# Designing a minibinder against an EthD domain-containing protein

The target was an EthD domain-containing protein from an unclassified Microbacterium.

Target sequence: MAEQKRRGLLHVQMDIAPEHEDELNTWYWQEHLPERLAVPGFLSGRRFEIVDGGPPKYLAIYDLEDVSVLDSPEYQRLINPPDPRTKEIGRMLNTNIRRVYVEIPRLEA

Starting binder sequence: QPLTEEEARERLEQYPNLANVNKYMEKLVEKDPDKFLAVQEKMEAMLEGEDREIFRALMAKMVEKVREYRAQRAAEGGGSGEEASQ

Predicted starting complex, target first:
């Protein structure tokens, strides 16, 4: 898929027991989000808390220059292997849903 | 008026998420100054209002030092493309 670069989206939903929420949110701001923004091609990252529709409670959305960023050496180094704290957070999650999208191009008027 | 670094650090105690980001940024500037600039620009663009003002004030001196480092590095390596082609 190299004929046209389309913006990508990394969509991650997480849920965790209430007694671990503070640790999840501290880790996210202290390490996880800045680490992702440090990867070339991660353009932005935002976190949300659900207000309607039921669990999972947390959503993170990252805008990507294109989806190939997720195959980059810089990204792969972060996830293979994850550091010990990231592994521990991962063991605490009840839900961890990860989806990758490409933007549907806007039609010209 | 832009906040001073001291004013921002005083306010930072009330904003644990910004404090956590700042800890990461302080480590990053030492480890990888070029990556620090890229992350700083992205973080600032995503922040709004008081969060952005505090972040800018905390980053300001580090950003200046990194830019000076990069400018000095470019000047010492200036013309490397010409030297390699010639």
């Amino acid at each position: 898929m190299a004929e046209q670069k389309r913006r990508g989206l990394l969509h991650v939903q997480m849920d965790i027991a209430p007694e671990h929420e503070d640790e999840l949110n501290t880790w996210y701001w202290q390490e996880h989000l800045p680490e992702r923004l440090a990867v070339p091609g991660f353009l932005s990252g935002r976190r949300f808390e659900i207000v309607d529709g039921g669990p999972p409670k947390y959503l993170a959305i990252y805008d990507l220059e294109d989806v190939s960023v997720l195959d980059s050496p810089e990204y792969q180094r972060l996830i293979n292997p994850p550091d010990p704290r990231t592994k521990e957070i991962g063991r605490m999650l009840n839900t961890n849903i990860r989806r990758v999208y490409v933007e549907i191009p806007r039609l010209e008027a | 008026q832009p906040l001073t670094e001291e004013e921002a650090r005083e306010r930072l105690e009330q904003y644990p998420n910004l404090a956590n980001v700042n800890k990461y940024m302080e480590k990053l500037v030492e480890k990888d100054p070029d990556k620090f600039l890229a992350v700083q620009e992205k973080m600032e663009a995503m922040l709004e209002g008081e969060d952005r003002e505090i972040f800018r004030a905390l980053m300001a001196k580090m950003v200046e030092k990194v830019r000076e480092y990069r400018a000095q590095r470019a000047a010492e390596g200036g013309g490397s493309g010409e030297e390699a082609s010639q």

All structures and binding effects described here were computed, and would need experiments to confirm them.

1. The first mutant, Y24F, was disfavored by the calculation relative to the starting design, which was kept. In the binder's second helix, Tyr24 had rested against target Gln30, Pro34 and Glu35. Phenylalanine lacks only the hydroxyl, yet the mutant could not be placed reliably on the target. The old contacts did not explain why.

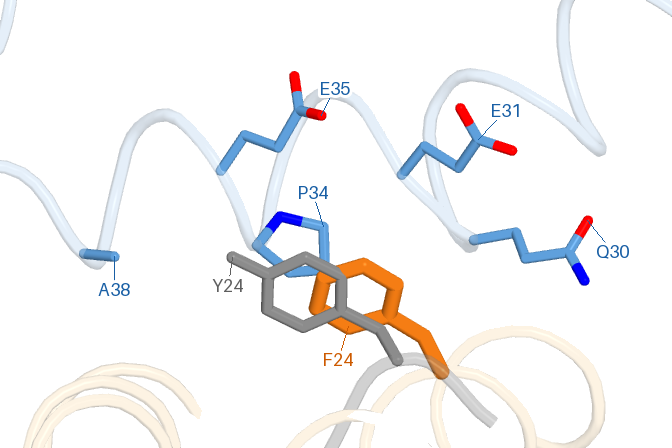
Y24F near target Gln30, Pro34 and Glu35, with the old side chain gray, the new one orange and target residues blue. Throughout, dashed lines are the polar contacts of just the one model drawn; only those that persist from model to model count as bonds in the text.

2. N20H, A38I and M46Q together were favored over the starting design and carried forward. His20 kept the asparagine's contacts with target Trp29 and Gln30 and added a hydrogen bond to Thr26, while binder Lys23 settled against Gln30. In the binder's third helix, Ile38 grazed target Leu37, where alanine had made no lasting contact. Gln46 exchanged methionine's packing on target Leu37, Ser44 and Gly45 for a hydrogen bond to the Gly45 backbone. The new polar contacts may have helped, but no substitution was tested alone.

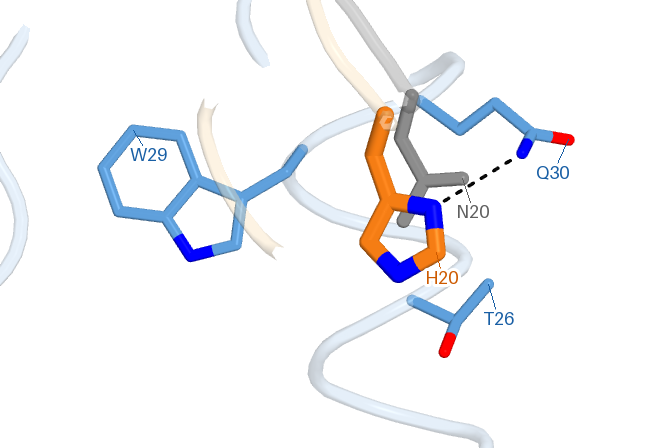
N20H beside target Thr26, Trp29 and Gln30.

3. The calculation favored N17H with Y24F, making this the best design so far. In the second helix, His17 stayed against target Trp29 but lost the asparagine's hydrogen bond, and Phe24 covered the same residues as tyrosine had. Binder Val21 gained contact with target Pro34, while His20 lost its bond to target Thr26. Since Y24F alone had been disfavored, its effect probably depended on the surrounding binder residues.

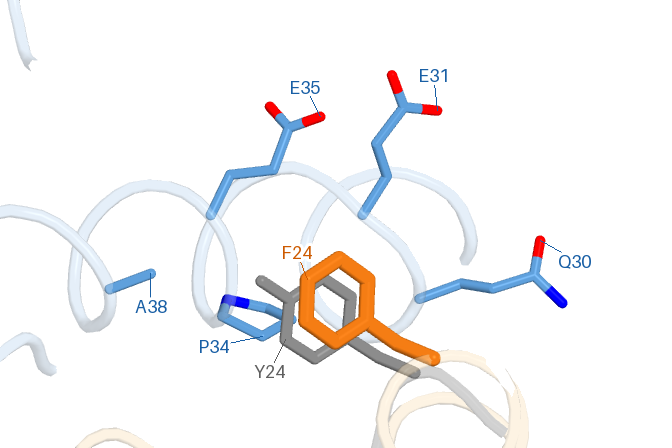
Y24F among target Gln30, Glu31, Pro34, Glu35 and Ala38.

4. The mutant combining H20N, F24Y, K35R and I38V was strongly disfavored against the best design so far and was dropped. It altered the rings lying along the target from Thr26 to Glu35, as well as third-helix residues touching target Ala38 and Leu37. No dependable bound arrangement emerged, so the loss could not be traced to a particular contact.

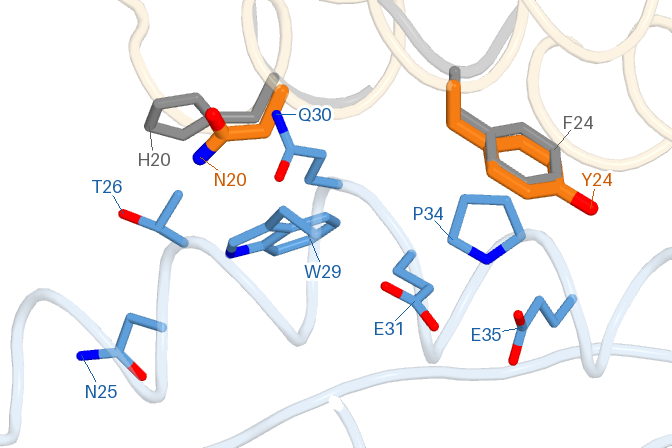
F24Y and H20N with target Thr26, Trp29, Gln30, Pro34 and Glu35.

5. K35E, M43E and Q46M were also heavily disfavored, and the binder's placement became uncertain. Binder Lys35 had touched target Ala38, Met43 had covered target Leu37, and Gln46 had bonded to the target's Gly45 backbone. Plausible costs included a negative charge near target Glu35, another against a hydrophobic leucine, and the loss of glutamine's hydrogen-bonding amide.

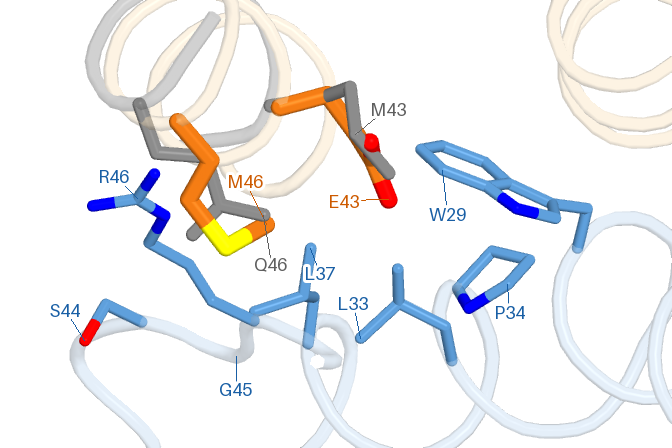
Q46M and M43E, overlaid on the earlier design's pose, near target Leu37, Ser44 and Gly45.

6. The single substitution L28A was favored and kept. Neither leucine nor alanine at this second-helix position made sustained contact with the target. Elsewhere, binder His20 regained its hydrogen bond to target Thr26, Lys35 formed a salt bridge with target Glu35, and Ile38 met target Ala38, although Val21 left target Pro34. The smaller side chain may have acted indirectly, letting the binder's helices settle differently.

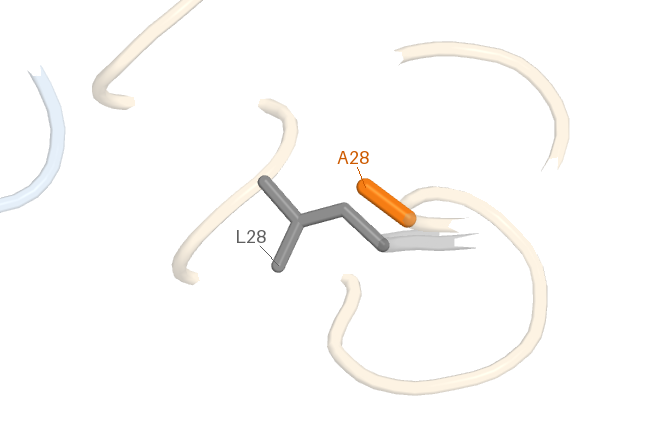
L28A, with no target residue close enough to be drawn.

7. H17N, D51E, V63I and V66A were favored as a group and became the best design so far. Asn17 restored the hydrogen bond to target Trp29 while remaining packed against it, and binder His20 gained one to target Gln30. The other substitutions lay in the fourth helix and made no persistent target contact before or after. Better hydrogen bonding was a reasonable explanation, though effects on the binder's own fold could not be excluded.

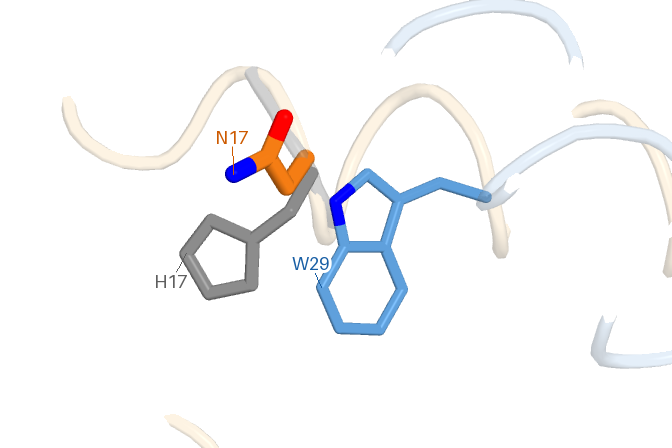
H17N next to target Trp29.

8. The calculation strongly disfavored H20A, K35R, I38T and Q46L. Ala20 still touched target Trp29 and Gln30 but had none of histidine's hydrogen bonds. Arg35 and Thr38 stayed against target Ala38, yet the salt bridge vanished even though arginine kept the charge. Leu46 touched target Ser44 instead of bonding to Gly45, and binder Val39 lost target Leu37. Nonpolar contact apparently could not replace the polar interactions.

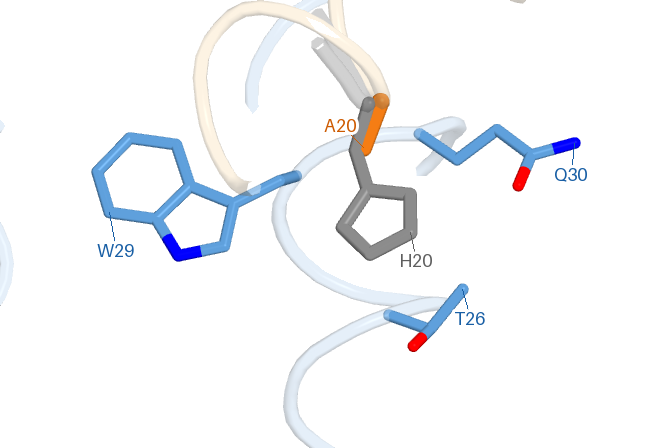
H20A facing target Thr26, Trp29 and Gln30.

9. V21T, K23R, F24W and M43R were disfavored by a wide margin. In the second helix, Thr21 replaced valine's packing on target Trp29 with a hydrogen bond to its backbone, Arg23 remained on target Gln30, and the bulkier Trp24 lost target Glu35. Arg43 only brushed target Trp29 and Leu37, while Gln46 gained contact with target Ser44. Poorer hydrophobic coverage may have outweighed these additions.

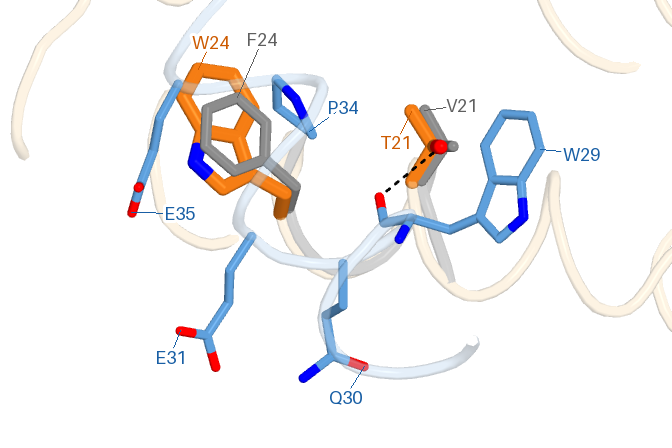
F24W and V21T near target Trp29, Gln30, Pro34 and Glu35.

10. The mutant bearing V21Q, K23R and V39I was sharply disfavored. Locally, little seemed lost: Gln21 still met target Trp29, Arg23 hydrogen-bonded to target Gln30, and Ile39 in the third helix retained target Pro34, Leu37 and Ala38. Gln46 also picked up target Ser44. However, binder Ile38 and Met43 lost target Ala38 and Leu37, respectively, suggesting that larger side chains had disturbed the neighboring fit.

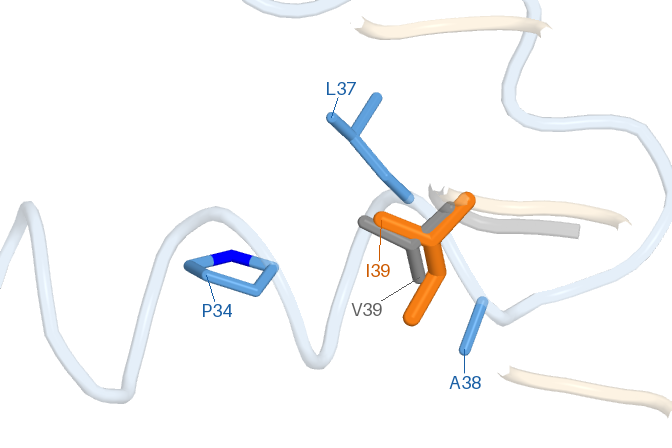
V39I against target Pro34, Leu37 and Ala38.

11. Pairing N17L with K23S was strongly disfavored. Leu17 lay against target Trp29 but could not supply asparagine's hydrogen bond. The short Ser23 scarcely reached target Gln30, and binder His20 lost its bond to that residue. Because His17 had appeared in a favored mutant without bonding to Trp29, the loosening around Gln30 may have been an important part of the cost.

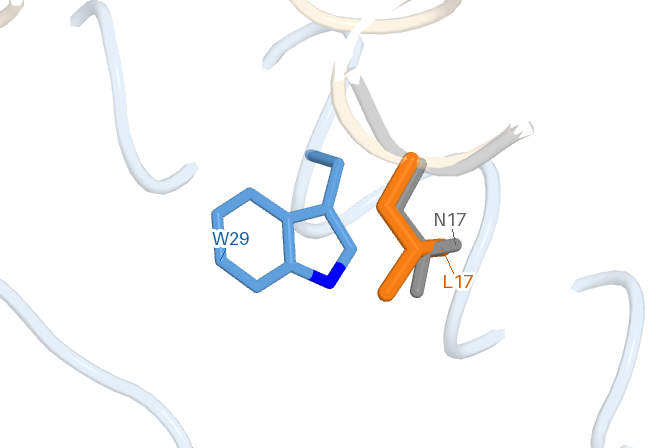
N17L beside target Trp29.

12. K23R with Q46R was heavily disfavored, and no reliable complex was predicted. Binder Lys23 had lain along target Gln30, and Gln46 had bonded to the backbone of Gly45 in a target strand. Arginine's large, charged end may have fitted one or both sites poorly, but there were no trustworthy new contacts to check.

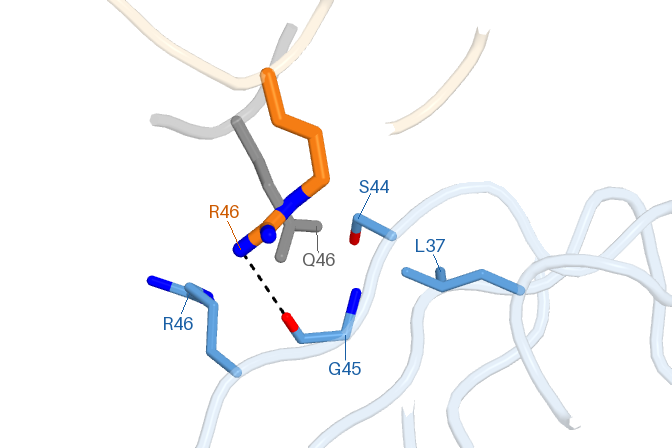
Q46R near target Leu37, Ser44, Gly45 and Arg46.

13. K42A on its own was disfavored. From the third helix, Lys42 had donated hydrogen bonds to the backbone of target Leu37, Val39 and Phe42, where a helix gave way to a loop. Alanine kept contact with Leu37 but lost those bonds. Binder His20 also lost its bond to target Thr26, while Gln46 gained target Ser44. Lysine's positive tip probably suited the carbonyl oxygens exposed at the helix end.

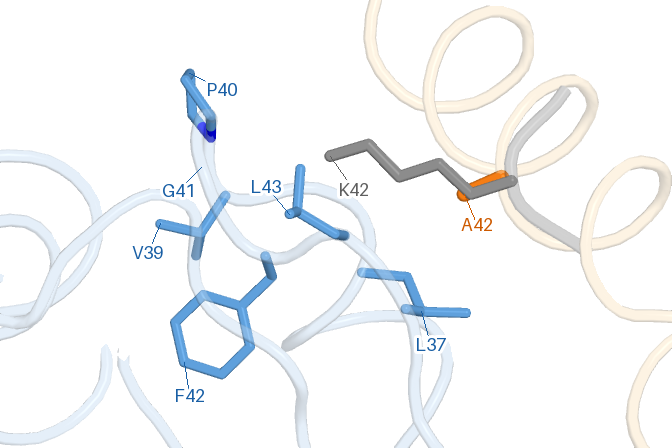
K42A with target Leu37, Val39, Pro40, Gly41 and Phe42.

14. The calculation greatly disfavored K23S with K35Y. Tyr35 preserved contact with target Ala38 but, being uncharged, gave up the salt bridge to target Glu35. Ser23 again hardly met target Gln30, which also lost its hydrogen bond with binder His20 and its packing with binder Phe24. The recurring pattern suggested that Lys23 helped organize the contacts around Gln30.

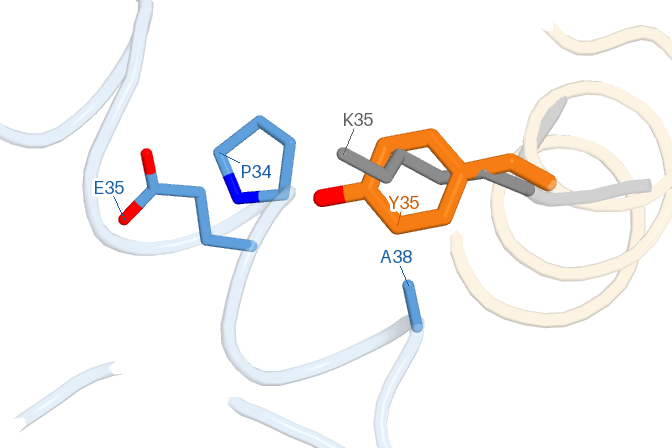
K35Y alongside target Pro34, Glu35 and Ala38.

15. H20T and K23T were strongly disfavored together. Thr20 touched target Thr26, Trp29 and Gln30, as histidine had, but formed no hydrogen bonds to them, and Thr23 made only glancing contact with Gln30. Although polar, threonine was probably too short to stand in for histidine and lysine here.

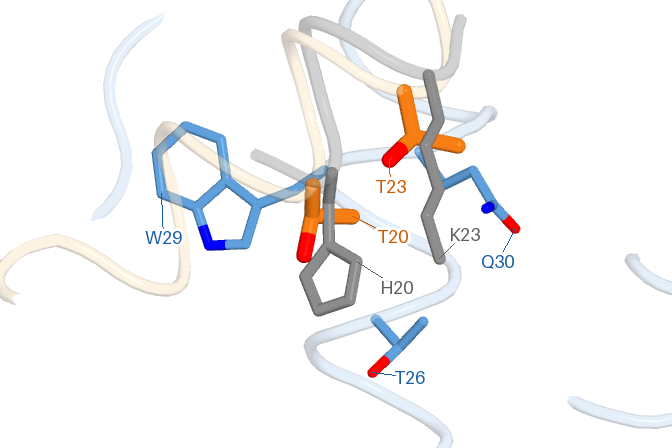
H20T and K23T opposite target Thr26, Trp29 and Gln30.

16. The combination of H20Q, K23Q, M43N and Q46T was disfavored by a large margin. The original side chains had spanned the site, from target Thr26 and Gln30 through Leu37 to Gly45. Shorter polar residues at binder positions 43 and 46 might have fallen short of their partners, but the modelled complex was too uncertain to show this.

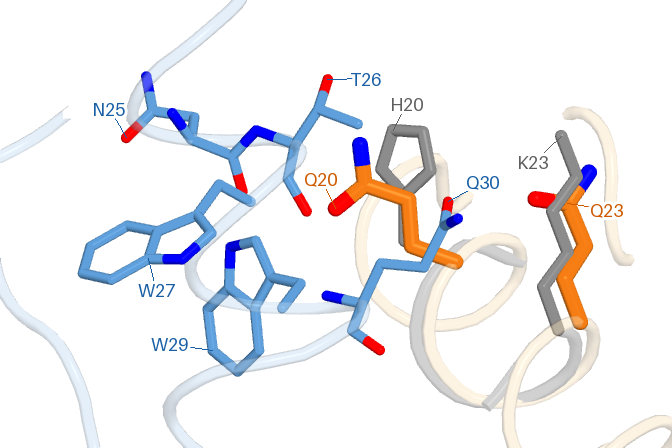
H20Q and K23Q, superimposed on the earlier design's pose, near target Thr26, Trp29 and Gln30.

17. N17Q, V39F and M43G were heavily disfavored and yielded no credible binding position. Glutamine lengthened the side chain that had bonded to target Trp29. Phenylalanine may have crowded the space valine had filled against target Pro34, Leu37 and Ala38, while glycine removed methionine's cover of Leu37 and could have destabilized the binder's helix.

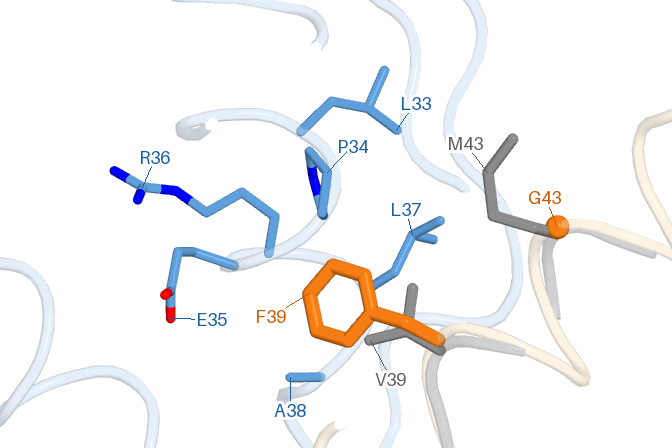
V39F and M43G, laid over the earlier design's pose, near target Pro34, Leu37 and Ala38.

The best design overall was mutant 7, which the calculation strongly favored over the start and whose interface was predicted with confidence. It carried N20H, Y24F, L28A, A38I, M46Q, D51E, V63I and V66A, with position 17 back to asparagine.

Final binder sequence: QPLTEEEARERLEQYPNLAHVNKFMEKAVEKDPDKFLIVQEKMEAQLEGEEREIFRALMAKMIEKAREYRAQRAAEGGGSGEEASQ

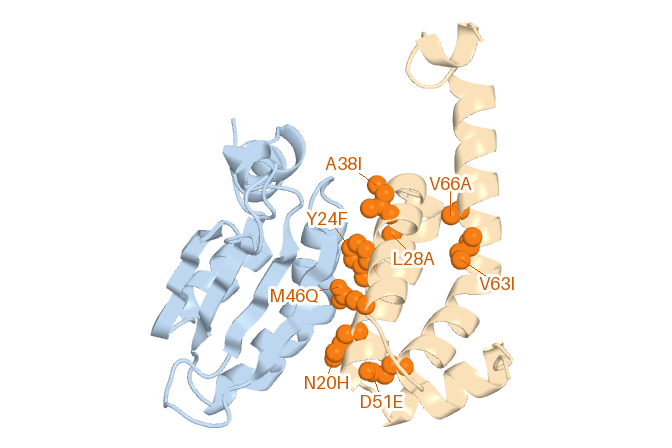
The final complex, with the target pale blue, the binder pale orange and side chains that differ from the start as orange spheres.

Against this target, the predictions favored a closely fitted hydrophobic patch bordered by polar side chains of the proper reach. On the binder's second helix, that meant Asn17 and Val21 at target Trp29, His20 hydrogen-bonding to target Thr26 and Gln30, a long Lys23 beside Gln30, and Phe24 over target Pro34. A small alanine was preferred away from the interface at position 28. On the third helix, nonpolar Ile38, Val39 and Met43 covered target Leu37 and Ala38, Lys35 paired with target Glu35, and Lys42 and Gln46 bonded to the target's backbone.

The predictions disfavored mutants that shortened binder residues 20, 23 or 42, enlarged Val39, made positions 21 or 43 polar, or gave up the salt bridge or backbone bonds. Even mutants with arginine for lysine at 23 or 35 fared poorly. Most of these substitutions came in groups, so the evidence weighed more firmly against the combinations than against any one member.